Researcher: The target is a fervidolysin-like N-terminal prodomain domain-containing protein from Haladaptatus, possibly just one domain of it: MANHGKGDSGRDTVEVNVGYDGTDGKNAAMDAAVEVVREFESLDVVTIRISREDWAELDDHPEIRYVEENGKTGA

The starting design is an 80-residue minibinder: SLETYWIEVFYDPDRNRQRAVVTRDKGGKKRRDKDSRAEAVLDANGNLTVTVTFKSGTVVVRVFQVDPTEPVEGEITIVQ

The predicted pose of the binder on its target:
Amino acid sequence: MANHGKGDSGRDTVEVNVGYDGTDGKNAAMDAAVEVVREFESLDVVTIRISREDWAELDDHPEIRYVEENGKTGA
Amino acid sequence: SLETYWIEVFYDPDRNRQRAVVTRDKGGKKRRDKDSRAEAVLDANGNLTVTVTFKSGTVVVRVFQVDPTEPVEGEITIVQ
Repeated sequence: MANHGKGDSGRDTVEVNVGYDGTDGKNAAMDAAVEVVREFESLDVVTIRISREDWAELDDHPEIRYVEENGKTGA
Repeated sequence: SLETYWIEVFYDPDRNRQRAVVTRDKGGKKRRDKDSRAEAVLDANGNLTVTVTFKSGTVVVRVFQVDPTEPVEGEITIVQ
């Protein structure tokens, strides 16, 4: 099993909504996720938990429309 | 000229709120449009009102009658 917990110290993850394009975008979001919270597949959106390091890389991905922090629980 | 935007609205049950995001074609790809804002309000009757305010001052209102847990996508065309 791949260890995707790198940088996962319990305090460095944040919940985000990720808008993605196509299979490449979806795979990028899923590969970055520490946890998949919810999928809105009809819109190509997934809610994931992600480290801040992986967040910055995902947000720069050409097949990602946006990465937005999800609400107040991400304080 | 005509400009095309999309609105994406999805329900967050953990926060009991609607999230609204506006995208546009930028360089051949849809990307979040940072110069516009969207607000989504769901009333008790299932009417989802989405208000998009563009930097130009143009305001577009779309109303959807939907199941509150279902994602909504709409296309907006405006003249600027």

How does it sit?

Modeller: All structures here are predicted, and each effect comes from comparing computed interfaces, with nothing measured. The binder's third strand runs alongside target P62 to E68, with a backbone hydrogen bond between binder R32 and target R65. Binder E8, V21 and T23 gather around target Y66, while binder F10 rests against target N17, F40, L43 and V45. A binder loop forms salt bridges with target E15 and R38. Each mutation goes into the template, meaning the best design so far.

Researcher: What do E8Q and P71Y do together?

Modeller: Binder E8 forms a salt bridge with target R65 and hydrogen-bonds to target Y66, while binder P71, in a loop, touches target F40 and L43. Predicted affinity decreases sharply, and no reliable pose emerges. Either the lost charge or the bulky tyrosine could be responsible.

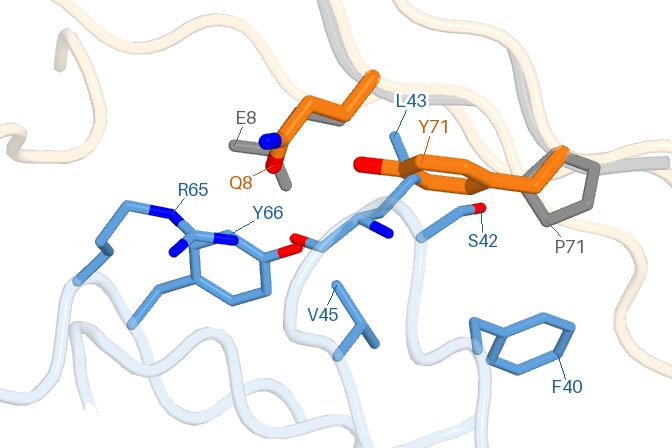
E8Q and P71Y laid onto the earlier pose, with old side chains gray, new ones orange and target residues, including F40, L43, R65 and Y66, blue. Only one of the repeated predictions is pictured each time, with dashes for its possible hydrogen bonds; the text follows the consensus of the predictions, so the two can differ.

Researcher: And R32H with E73F?

Modeller: Besides its backbone bond, binder R32 lies against target Y66 and pairs with target E68. Binder E73, on strand 7, touches target L43. The design scores below the template. Its placement is uncertain, and the two mutations' effects cannot be separated.

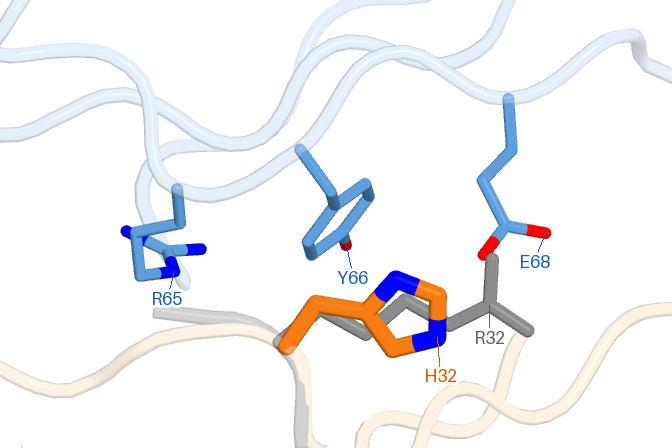
R32H beside target R65, Y66 and E68.

Researcher: What about V21E?

Modeller: Binder V21, on strand 2, sits against target Y66. The predicted effect is strongly negative, with no dependable pose. Covering an aromatic ring probably suits a small nonpolar side chain better than a carboxylate, which is costly to remove from water.

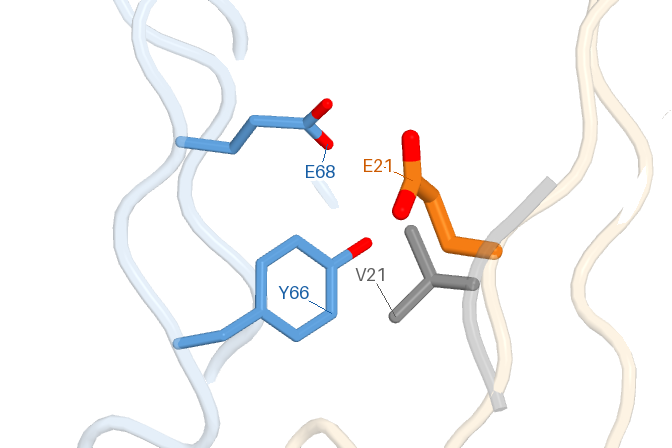
V21E with target Y66 and E68.

Researcher: How does R15L fare?

Modeller: In the binder's loop, R15 forms a salt bridge with target E15 and touches target N70, hydrogen-bonding to its backbone. The mutation is expected to reduce affinity. The pose is unresolved, but leucine's side chain can make neither polar interaction, a plausible cause.

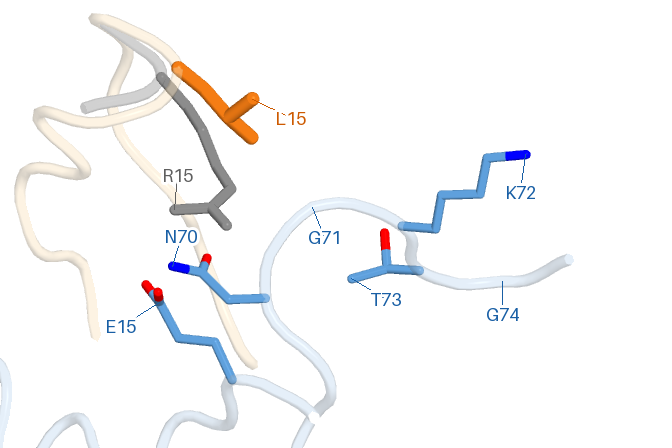
R15L near target E15 and N70 to G74.

Researcher: What happens with E8R?

Modeller: This replaces the binder's strand 1 partner for target R65 and Y66. It scores far below the template and has no clear placement. Putting a positive charge beside target R65 likely turns attraction into repulsion.

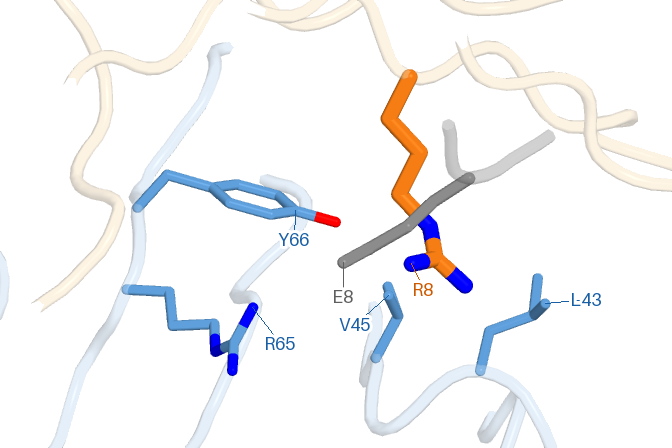
E8R among target L43, V45, R65 and Y66.

Researcher: And K29L?

Modeller: Binder K29, on strand 3, touches target P62, hydrogen-bonds to its backbone and pairs with target E63. Predicted affinity decreases. Leucine still meets the proline but loses both polar interactions, suggesting that lysine's charged tip matters.

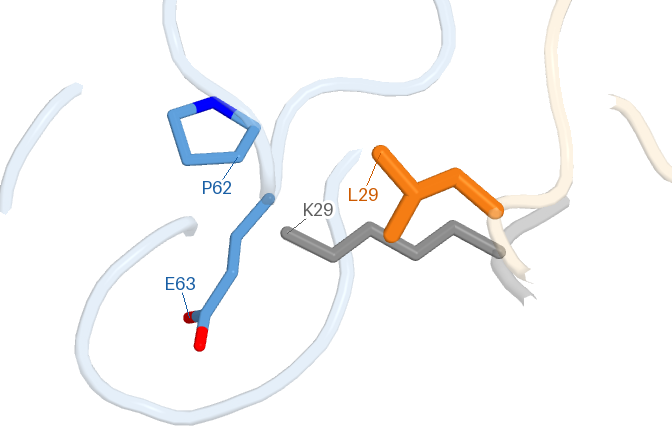
K29L next to target P62 and E63.

Researcher: What does T23W do?

Modeller: Binder T23, on strand 2, leans on target Y66. The mutation is expected to reduce affinity greatly. No trustworthy pose shows why, though tryptophan may be too large for the space. The starting design remains the template.

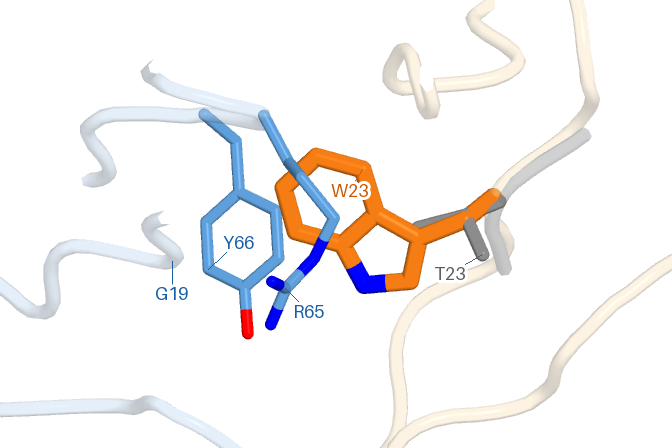
T23W laid onto the earlier pose, with target G19, R65 and Y66.

Researcher: What about K30R?

Modeller: Binder K30, on strand 3, lies along target R65. Predicted affinity increases, and K30R enters the template. Arginine keeps that contact despite the like charges, and binder R19 gains a hydrogen bond to target N70. The flat ends of two arginines can stack, which might offset their repulsion.

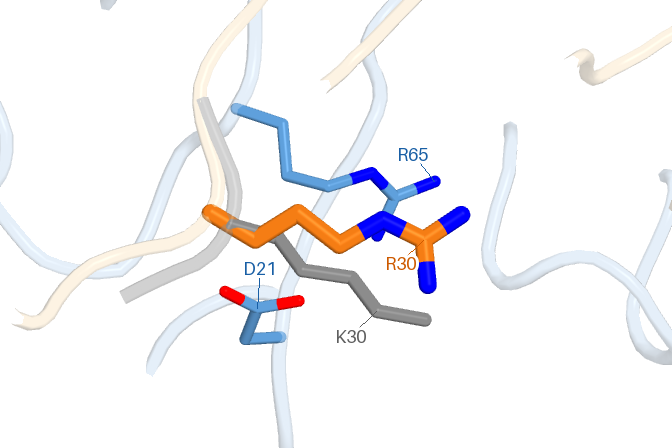
K30R with target D21 and R65.

Researcher: How does E8N compare with that template?

Modeller: Binder E8 still pairs with target R65, and both touches and hydrogen-bonds to target Y66. The predicted effect is negative. Asparagine contacts target L43 instead, while binder E73 loses its contact there. With the earlier variants, this suggests that binder position 8 needs a negative charge.

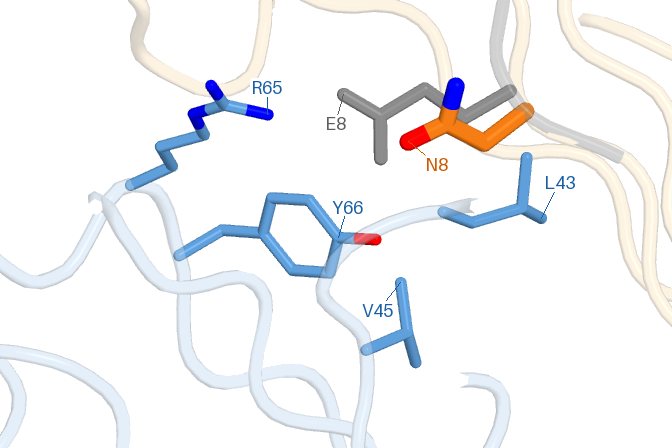
E8N amid target L43, V45, R65 and Y66.

Researcher: And R17T?

Modeller: Binder R17, on strand 2, has no consistent target contact. The design scores above the template, so R17T is carried forward. Threonine touches target N70 and the pose shifts: binder D12 meets target R38, binder R15 reaches target V37, and binder R19 bonds to target K72's backbone. Binder P13 leaves target R38. Binder D12 and D14 also stop crowding target E15, so reduced repulsion between acids may contribute.

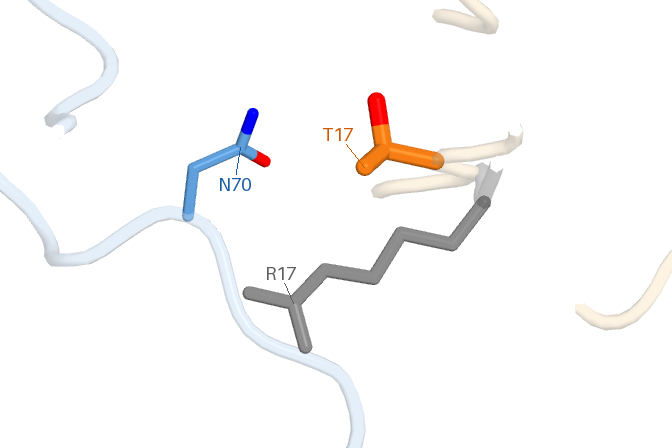
R17T beside target N70, with the old binder laid onto the new pose.

Researcher: What follows from R31K?

Modeller: In this template, binder R31 on strand 3 pairs with target D21, bonds to target P62's backbone and touches target R65. The mutation is expected to enhance affinity and is kept. Lysine stays against target R65 and hydrogen-bonds to the backbones of target H61 and I64. Its compact tip may fit those carbonyls well enough to outweigh the lost salt bridge. Meanwhile, binder K29 trades its hydrogen bond to target P62 for packing, and binder R19 releases target K72.

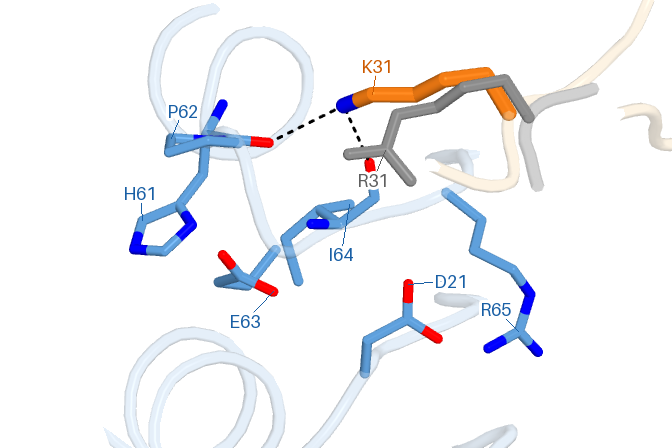
R31K with target D21 and H61 to R65.

Researcher: What about R19V with R32E?

Modeller: Both binder arginines form salt bridges with target E68, and R32 also contacts target Y66 and the backbone of target R65. Predicted affinity decreases steeply, leaving no credible pose. Removing both positive partners of target E68 while adding an acid nearby is probably unfavorable, though neither mutation is isolated.

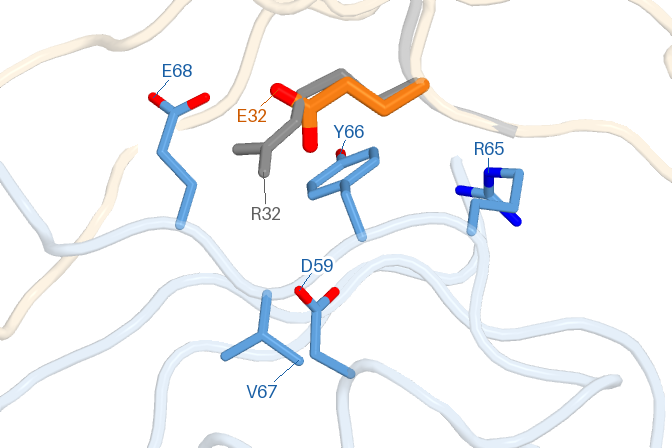
R32E laid onto the earlier pose, near target R65, Y66 and E68.

Researcher: And E8D with G74I?

Modeller: Binder E8 holds target R65 and Y66, while binder G74, on strand 7, only grazes target L43. The predicted effect is positive, and both join the template. Aspartate keeps glutamate's interactions and adds contact with target V45, and binder T23 now reaches target R65. Isoleucine still only grazes target L43. A shorter acid may allow a closer fit, but either mutation could supply the gain.

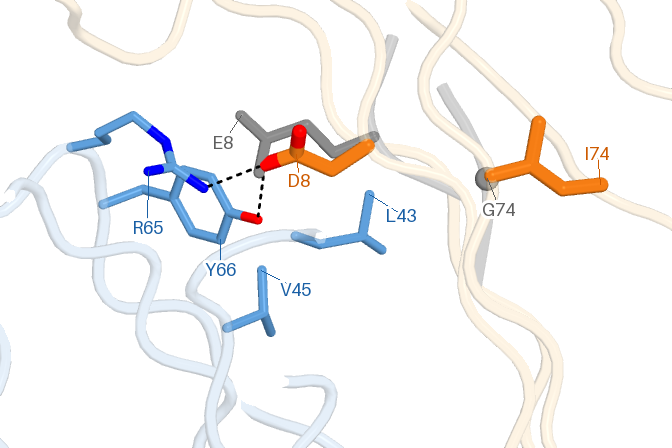
E8D and G74I with target L43, V45, R65 and Y66.

Researcher: What does E73K do?

Modeller: Binder E73 now rests against target F40 and L43, hydrogen-bonding to the backbones of target E41 and S42 and to that serine's side chain. The design scores far below the template. Lysine keeps the packing but none of those bonds, which suggests that this site favors a hydrogen-bond acceptor. Binder D8 also loses target V45, and binder T23 loses target R65.

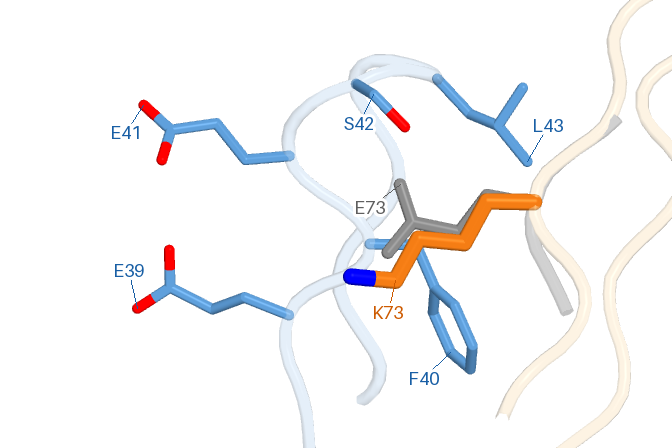
E73K alongside target E39 to L43.

Researcher: How about R19E?

Modeller: Binder R19, on strand 2, pairs with target E68. Predicted affinity is essentially unchanged, and the template stays. Glutamate bonds to target G71's backbone instead, and binder T23 loses touch with target R65. This salt bridge seems dispensable, or the new bond compensates.

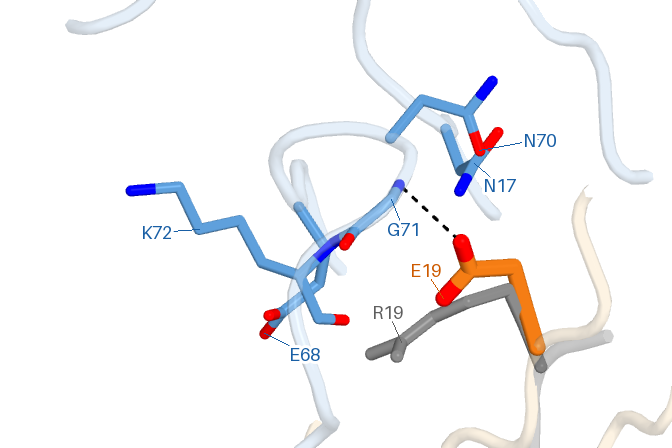
R19E near target N17, E68 and N70 to K72.

Researcher: And R15E?

Modeller: Binder R15 lies against target V37 and E15, forming a salt bridge with the latter. The predicted effect is negative. The new glutamate merely brushes target V37. Binder D8 loses packing against target V45 and Y66, and binder R19 loses its salt bridge, although binder R19 and R32 gain contacts with target N70 and E68, respectively. As with leucine, losing the positive partner for target E15 is a likely cause.

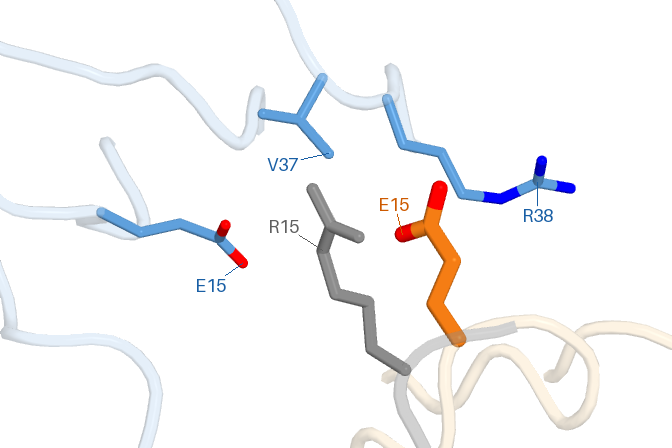
Binder R15E with target E15, V37 and R38.

Researcher: What happens with P13W?

Modeller: Binder P13, in the loop, has no persistent target contact in this template. The mutation is expected to reduce affinity substantially. Tryptophan reaches target R38, but binder D8 loses packing against target V45 and Y66, and binder E73 loses its bond to target E41's backbone. Proline may shape the loop, or the large ring may displace the binder.

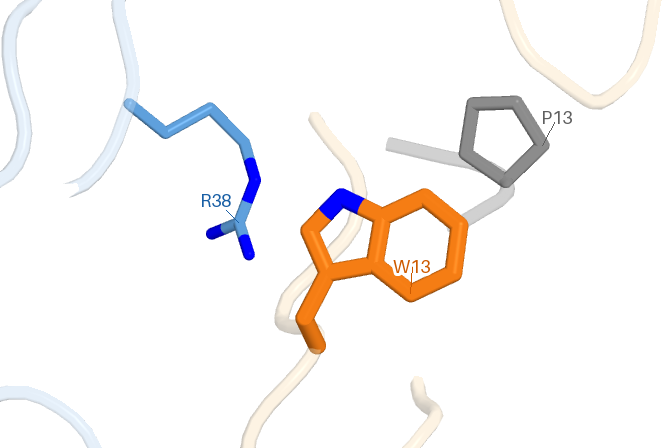
P13W beside target R38, with the old binder laid onto the new pose.

Researcher: And Y11R?

Modeller: Binder Y11, on strand 1, makes only glancing contact with target F40. The design scores about level with the template and is not kept. Arginine's contact is just as marginal, so this side chain probably contributes little to the interface.

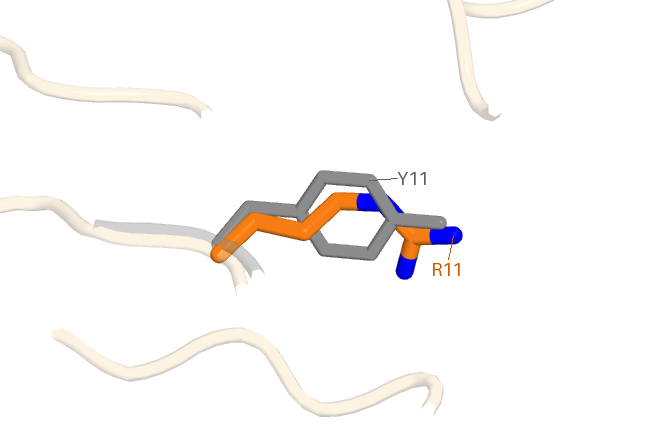
Y11R, with no target residue close enough to be drawn.

Researcher: Which design is best overall?

Modeller: The one carrying E8D, R17T, K30R, R31K and G74I, which scores far above the start and has a confidently predicted interface: SLETYWIDVFYDPDRNTQRAVVTRDKGGKRKRDKDSRAEAVLDANGNLTVTVTFKSGTVVVRVFQVDPTEPVEIEITIVQ

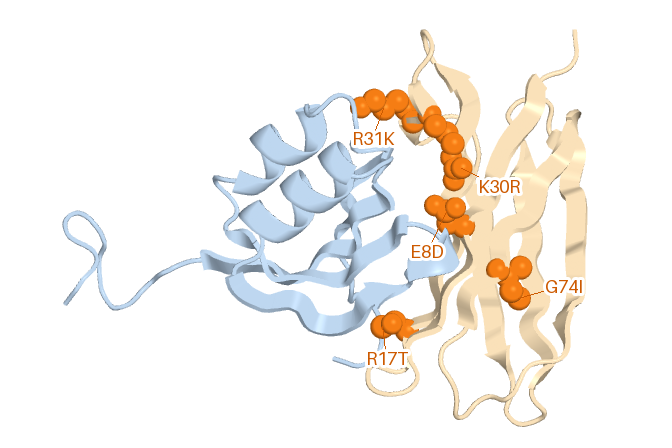
The whole final complex, with the target pale blue, the binder pale orange and side chains that differ from the start as orange spheres.

Researcher: What does this target want from a binder?

Modeller: The predictions favor a sheet fitted around target R65 and Y66, with an acid at binder position 8 and small side chains, valine and threonine, at 21 and 23. Along the binder's third strand, they favor lysine at 29 for target E63, arginine at 30 against target R65, and lysine at 31 for the target backbone. Binder R32 provides the backbone pairing and binder F10 covers the target's nonpolar patch, though neither is varied alone.

Toward the edges, they favor binder arginine at 15 facing target E15, threonine at 17, and glutamate at 73 accepting hydrogen bonds from target E41 and S42. Binder D12 and D14 pair with target R38, while binder positions 11 and 19 appear more tolerant. The predictions argue against removing or reversing the charge at binder 8 or 15, leucine at 29, an acid at 21, lysine at 73, tryptophan at 13 or 23, and combining R19V with R32E.